# Nanobody design against a DUF5615 domain-containing protein

Target, from Acidobacteriota: MARLFFDEPLSEELCESVADIFPGSLHVRLLGHGGASDTAVWELARTHGCLLVSKDEDFHRLSVLRGAPPKFMWIRLGNCSTRDVDQLLRLRRDDIVTFDEQDEATVLELL

Starting nanobody: QVQLVESGGGVVQAGGSLRLSCAASGSSFSILRMAWYRQAPGNVRRLVAAILSEDGLTNYEDSVRGRFTISRDNAENTVSLQMNSLKPEDTAIYYCNVIYRAIGIRLNFNSWGQGTQVTVSS

In silico complex, binder last:
Amino acid sequence: MARLFFDEPLSEELCESVADIFPGSLHVRLLGHGGASDTAVWELARTHGCLLVSKDEDFHRLSVLRGAPPKFMWIRLGNCSTRDVDQLLRLRRDDIVTFDEQDEATVLELL
Amino acid sequence: QVQLVESGGGVVQAGGSLRLSCAASGSSFSILRMAWYRQAPGNVRRLVAAILSEDGLTNYEDSVRGRFTISRDNAENTVSLQMNSLKPEDTAIYYCNVIYRAIGIRLNFNSWGQGTQVTVSS
């Protein structure tokens, strides 16, 4: 079952709003790691076995340099609300599940 | 899909050197990173060295820094690992890995070679 790990700029509310389709999803601030560096966030997503979710291209660079795990879901919406992110995750649910279930793909761009 | 062909493994005495080579082939892809991983008996596969295609930035495992050099030939899509001052601890199966992007697809992929054995005897 896919579990998401939300980076700090994304709303903590996403954990509950997607709980029906991605139960057990985490947010860096709810884990008590607010203000963590990109490398610390990367490592937290890895150790929790989650798909890392962020808008930040620095995580794309980390994925390319270090490889998976974690796999990275790159939100490419531009200027958007938490509601827009929630709707995107719901719209792309099947793609996210497929992405989670295989080891060949390392980054999924969502827009 | 990217296919990888590895070569250069073998048996060498401690203090010796080996050069591993890996060529990537296939159509309609852009390589983002080439790397070498290794797996010693009873251990998980771990990154040894990586080189980014865009700017040639390299990353090394601490235990090989200063002894191993990763390099890339962009024209041939070939990555090499020069391994100097080899130690028995370097004995492992070495795997070539690439991260690539297929043209027109919003996914990054990785591909693995079949592995080449490196054995360092005392």
């Amino acid at each position: 079952m896919a579990r998401l790990f939300f980076d700090e700029p994304l709303s903590e509310e996403l954990c509950e709003s997607v709980a029906d389709i991605f139960p057990g999803s985490l947010h860096v601030r709810l884990l008590g790691h607010g203000g963590a560096s990109d490398t610390a966030v990367w490592e937290l997503a890895r150790t929790h076995g989650c798909l890392l979710v962020s808008k930040d291209e620095d995580f794309h660079r980390l994925s390319v340099l270090r490889g998976a795990p974690p796999k990275f879901m790159w939100i490419r919406l531009g200027n958007c609300s938490t509601r827009d992110v929630d709707q995107l995750l719901r719209l792309r649910r099947d793609d996210i599940v497929t992405f989670d279930e295989q080891d060949e793909a390392t980054v999924l761009e969502l827009l | 899909q990217v296919q990888l062909v590895e070569s250069g493994g073998g048996v060498v005495q401690a203090g010796g050197s080996l050069r591993l080579s890996c060529a990537a082939s296939g159509s309609s892809f852009s390589i983002l990173r080439m790397a070498w991983y290794r797996q010693a008996p009873g251990n998980v596969r771990r990154l040894v060295a990586a080189i980014l295609s865009e700017d040639g930035l390299t990353n090394y495992e601490d235990s090989v820094r200063g002894r191993f050099t990763i390099s890339r030939d962009n024209a041939e899509n070939t990555v090499s690992l020069q391994m100097n001052s080899l130690k028995p601890e370097d004995t492992a199966i070495y795997y070539c890995n690439v991260i690539y992007r297929a043209i027109g697809i919003r996914l990054n992929f990785n591909s693995w070679g079949q592995g080449t054995q490196v054995t360092v005897s005392s």

The site has two patches: a target helix bearing H60, R61, V64 and L65, and a loop and strand running from D103 to L111. All three of the nanobody's binding loops (CDRs) meet the helix, and CDR3 also pairs with the strand. Numbering is sequential along each chain, with no antibody scheme.

All structures and binding outcomes here are computed predictions, not measurements. Swaps are always in the binder, and each design is compared with the parent sequence, the best one so far.

## The CDR3 strand and the CDR2 edge

Does F109L help or hurt?

Prediction: Helps. In CDR3, phenylalanine lies against target E104 and A105, while leucine touches only A105. A smaller, nonaromatic side chain may fit this loop more comfortably. F109L joins the parent sequence.

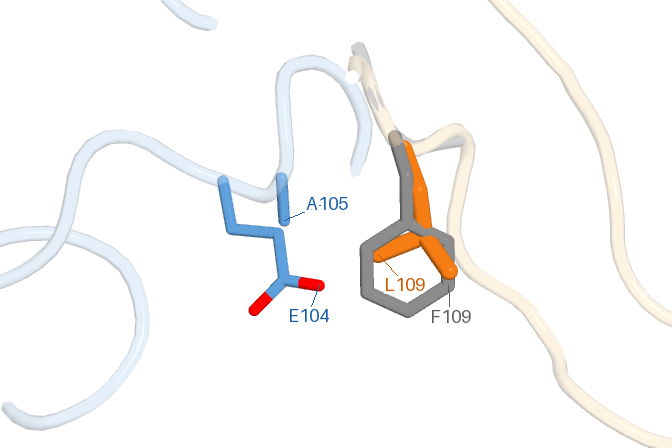
F109L beside target E104 and A105, with the old side chain gray, the new one orange and target residues blue. These views use one predicted model apiece and draw its polar contacts as dashes; some don't hold up in repeat predictions, and the text doesn't count them.

Is binding to the target worse or better with N108T?

Prediction: Worse. Threonine preserves CDR3's backbone pairing with target T106 and V107 but loses asparagine's hydrogen bond to target H60. Binder N59 also slips off target L65. Either loss could contribute, and N108 stays.

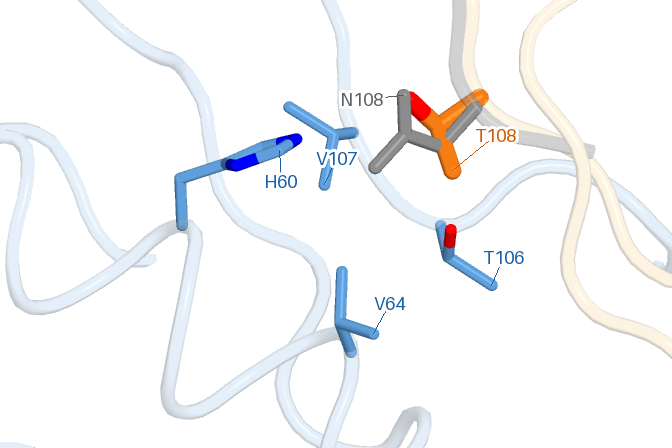
N108T with target H60, V64, T106 and V107.

Pick the right word for the D55W variant's binding: stronger or weaker?

Prediction: Weaker. This CDR2 aspartate forms a salt bridge with target R61, whereas tryptophan finds no lasting contact. Losing the charge pair is the likely cost, so D55 remains.

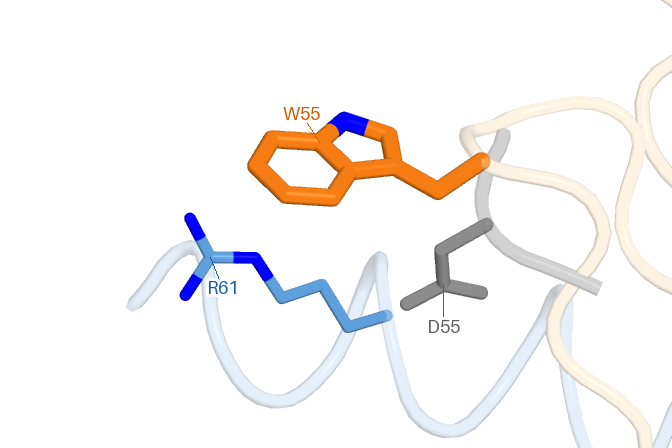
D55W with target R61.

How does L107F change affinity for the target?

Prediction: Probably lowers it sharply. The CDR3 leucine rests against target L108, but phenylalanine only grazes target A105, V107 and L108. The rigid ring seems unable to settle where the branched chain does. Leucine is retained.

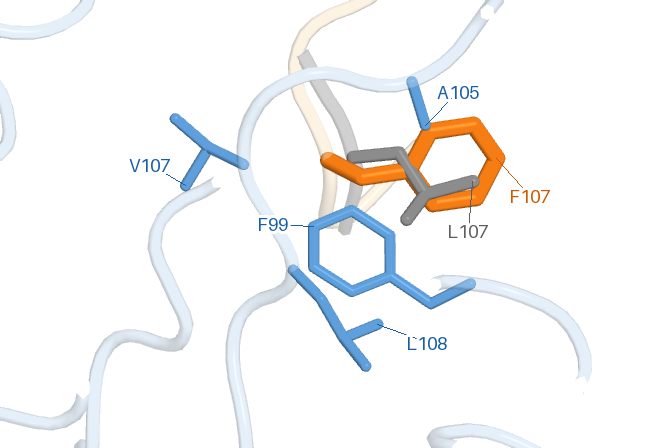
L107F among target F99, A105, V107 and L108.

## CDR3 position 100 and CDR1 position 32

Does Y100F help or hurt?

Prediction: Neither. Neither ring makes sustained contact with the target, so the tyrosine hydroxyl appears to matter little. The parent sequence is unchanged.

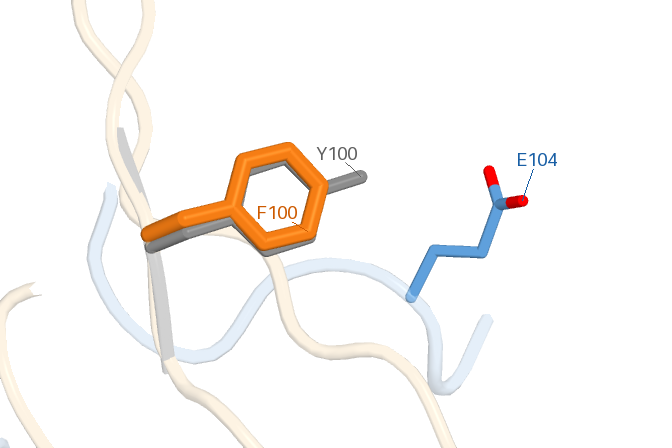
Y100F with target E104.

Is binding worse or better with L32F?

Prediction: Much worse. Leucine and phenylalanine both touch target V64, so the contacts do not explain the drop. A ring may be too bulky at this CDR1 position. The swap is dropped.

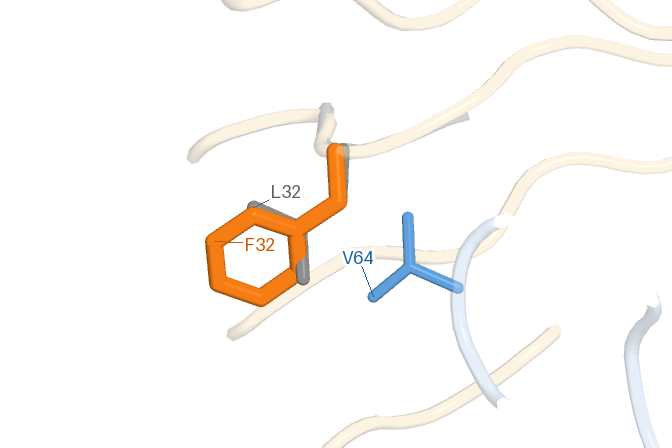
L32F with target V64.

Is the Y100R variant's binding stronger or weaker?

Prediction: Weaker. Arginine brushes target E104 without forming a salt bridge, while binder N110 loses a hydrogen bond to that residue's backbone and its contact with target T106. Since phenylalanine is tolerated, a ring here may support CDR3's shape. Y100 stays.

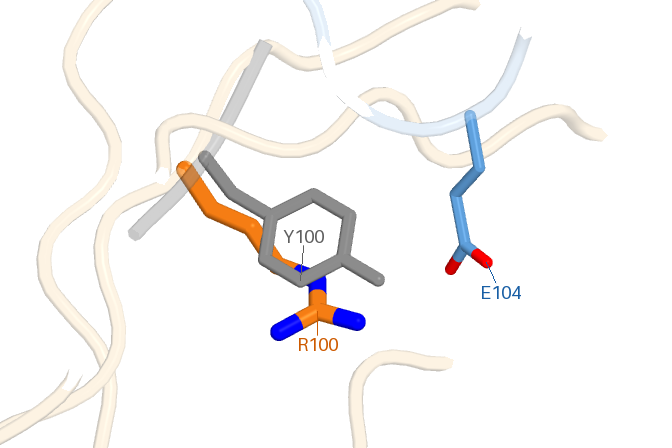
Y100R with target E104.

How does L32Y change affinity?

Prediction: Probably lowers it greatly. Leucine sits against target V64, but the tyrosine design has no reliable bound arrangement from which to read contacts. Both aromatic swaps suggest limited room here, and L32 remains.

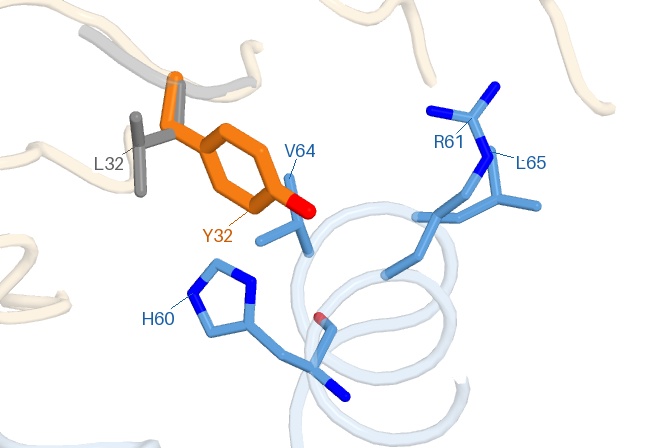
L32Y, overlaid on the parent's pose, with target H60, R61, V64 and L65.

## CDR3 along the target strand

Does N108W+L109R+N110K help or hurt?

Prediction: Hurts badly. Tryptophan trades the hydrogen bond to target H60 for one to target E109 and leans on target H60 and V64. Arginine leaves target A105 for a salt bridge with target E104. Lysine keeps the backbone pairing with E104 but loses asparagine's other hydrogen bonds to target D103 and E104. Binder R33 also loses its hydrogen bond to target L65.

The new contacts apparently fail to compensate, though no single swap can be blamed. None is kept.

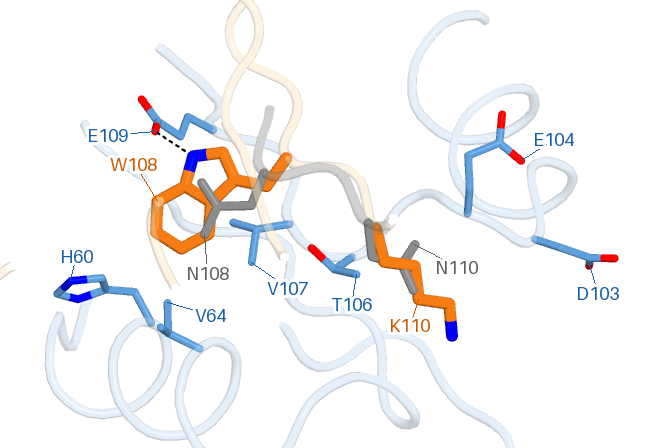
N108W+N110K with target H60, V64, D103, E104, T106, V107 and E109.

Is binding worse or better with L109Y?

Prediction: Worse. Tyrosine adds target E104 to leucine's contact with target A105, much like the original phenylalanine. Both rings trail leucine, suggesting that fit matters more here than extra surface. L109 stays.

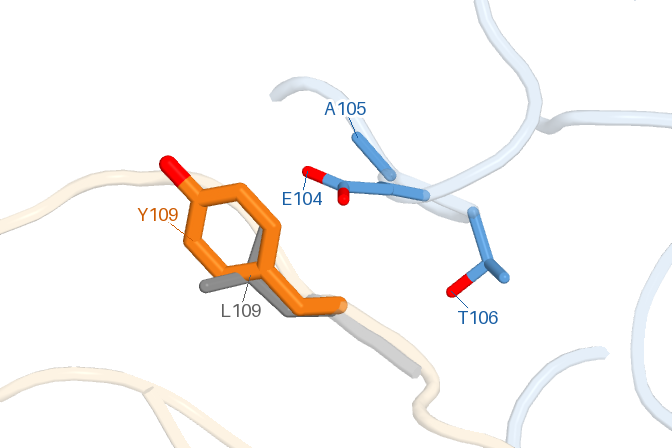
L109Y with target E104, A105 and T106.

## CDR1 and CDR2 against the helix

Pick the word for the R33G variant's binding: stronger or weaker?

Prediction: Stronger. The CDR1 arginine lies against target V64 and L65 and hydrogen-bonds to their backbone, while glycine scarcely reaches V64. Binder L32 loses V64 too. However, binder framework residue L47 now meets target R66, binder A50 meets target L65, and binder L52 gains target R61. Removing the long side chain may let the helix nestle closer to these residues. R33G enters the parent sequence.

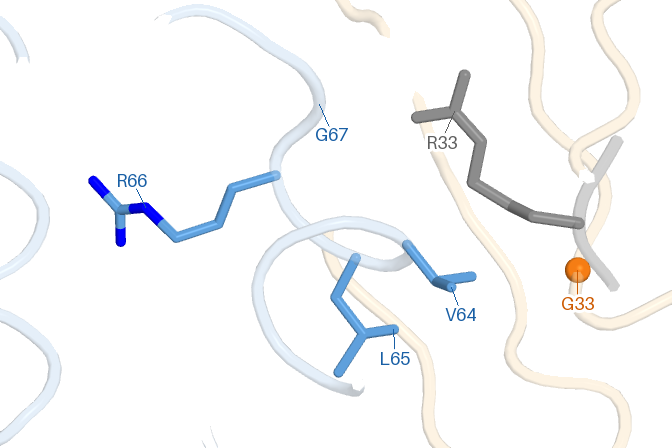
R33G with target V64, L65, R66 and G67.

How does L52I+L57V+N59S change affinity?

Prediction: Probably lowers it substantially. These CDR2 positions keep their partners: 52 touches target R61, V64 and L65, while 57 and 59 touch L65, with 59 still hydrogen-bonded to its backbone.

The losses appear in CDR3, where R106 gives up its salt bridge with target E109, N108 its hydrogen bond to target H60, and L109 its contact with target A105. Reshaping CDR2 may shift the whole binder, but the individual effects are unresolved. The set is discarded.

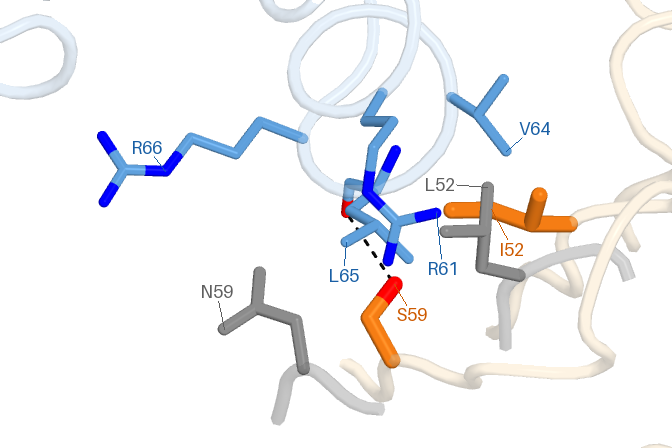
L52I+N59S with target R61, V64, L65 and R66.

Does L52W help or hurt?

Prediction: Hurts considerably. Leucine fits against target R61, V64 and L65, whereas the tryptophan design's placement is too uncertain to interpret. Its double ring may crowd the helix. L52 is retained.

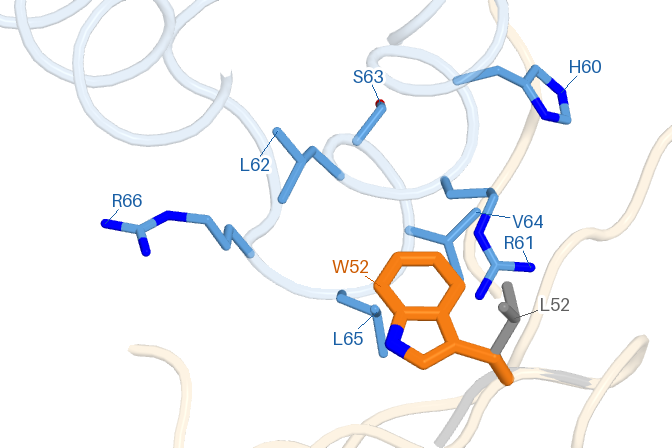
L52W, overlaid on the parent's pose, with target H60 through R66.

Is binding worse or better with L57P?

Prediction: Far worse. Leucine touches target L65, and with proline no dependable complex emerges. Proline restricts the backbone and lacks an amide hydrogen, so it may distort CDR2. It is not carried forward.

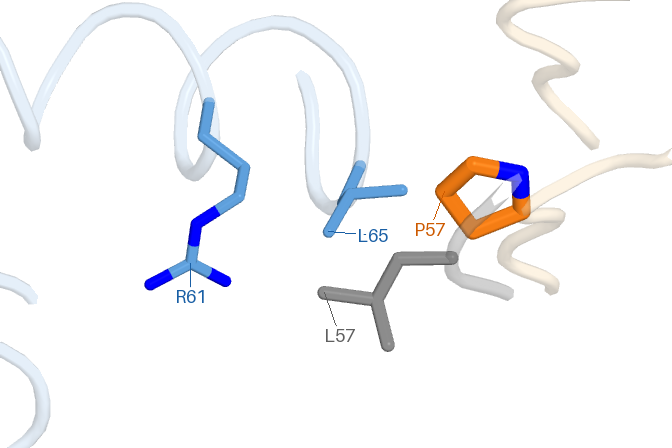
L57P with target R61 and L65.

## CDR2 and CDR3 together

Is the L57E+N108T+N110Q variant's binding stronger or weaker?

Prediction: Stronger. Glutamate keeps leucine's contact with target L65 and adds a salt bridge to target R61. Threonine preserves the strand pairing and, this time, the hydrogen bond to target H60. Glutamine gives up one hydrogen bond to target E104, keeps the backbone pairing and the bond to target D103, and settles against target E104 and T106. Binder R106 comes near the like-charged target R76, a possible cost.

The new salt bridge is a plausible benefit, but credit belongs to the set, and all three swaps join the parent sequence. N108T fares worse alone in an earlier parent, so its effect may depend on context.

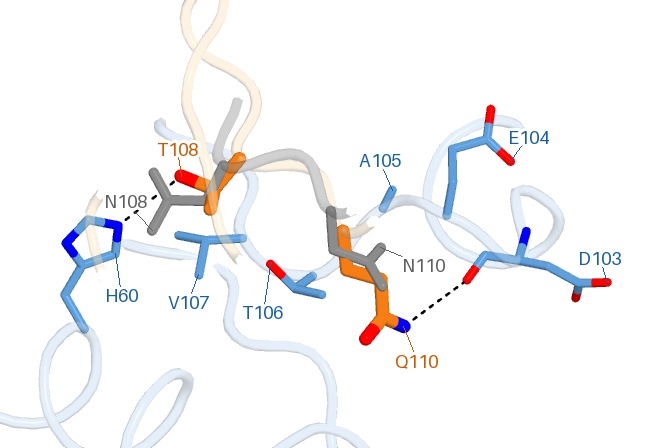
N108T+N110Q with target H60 and D103 through V107.

How does A50V+L52W+I99T change affinity?

Prediction: Probably lowers it steeply. Alanine's contact with target L65 gives way to valine's glancing touch on target V64 and L65. Tryptophan retains leucine's helix partners, and the more polar threonine still meets V64.

Binder Y37 gains a hydrogen bond to V64's backbone, and binder L47 moves from target R66 to L65. Meanwhile, binder E54 loses its salt bridge with target R61, and binder E57 leaves L65. Crowding by tryptophan would fit the result for L52W alone, though the other swaps may contribute. None is adopted.

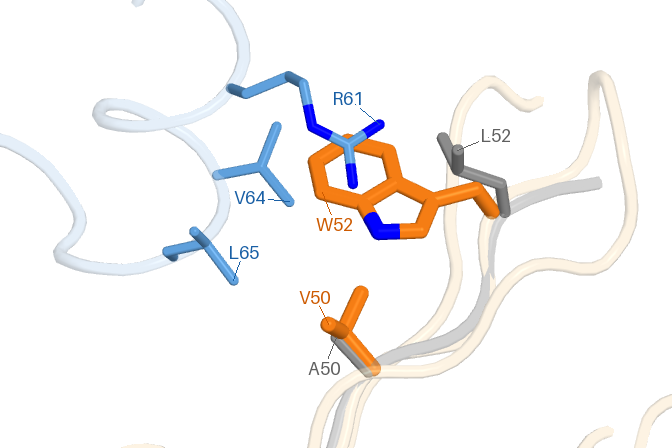
A50V+L52W with target R61, V64 and L65, the parent binder overlaid on the new pose.

## The whole interface

The best design overall carries R33G+L57E+N108T+F109L+N110Q. It is predicted to bind far better than the starting nanobody, with a confidently modelled interface.

Final sequence: QVQLVESGGGVVQAGGSLRLSCAASGSSFSILGMAWYRQAPGNVRRLVAAILSEDGETNYEDSVRGRFTISRDNAENTVSLQMNSLKPEDTAIYYCNVIYRAIGIRLTLQSWGQGTQVTVSS

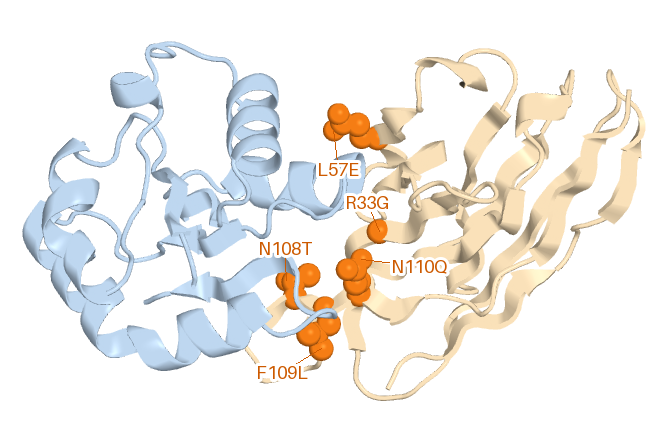
The final complex, with the target pale blue, the binder pale orange and side chains that differ from the start as orange spheres.

At the helix, the predictions favor modest nonpolar side chains around target V64 and L65, supplied by binder A50, L52 and I99. Glycine at binder 33 seems to make room, and binder N59 hydrogen-bonds to L65's backbone. Target R61 favors acidic partners: binder E54, D55 and E57, with the clearest evidence for D55.

Along the strand, the predictions favor intact CDR3 backbone pairing, leucines at binder 107 and 109, and neutral polar residues at 108 and 110 that reach target H60 and D103. Binder R101 and R106 complement target E109, though neither is varied here.

The swaps to avoid, by these predictions, are aromatic rings at binder 32, 52, 107 and 109, tryptophan at 55, proline at 57 and arginine at 100. Throughout, close fit and complementary charge appear to suit this target better than added bulk.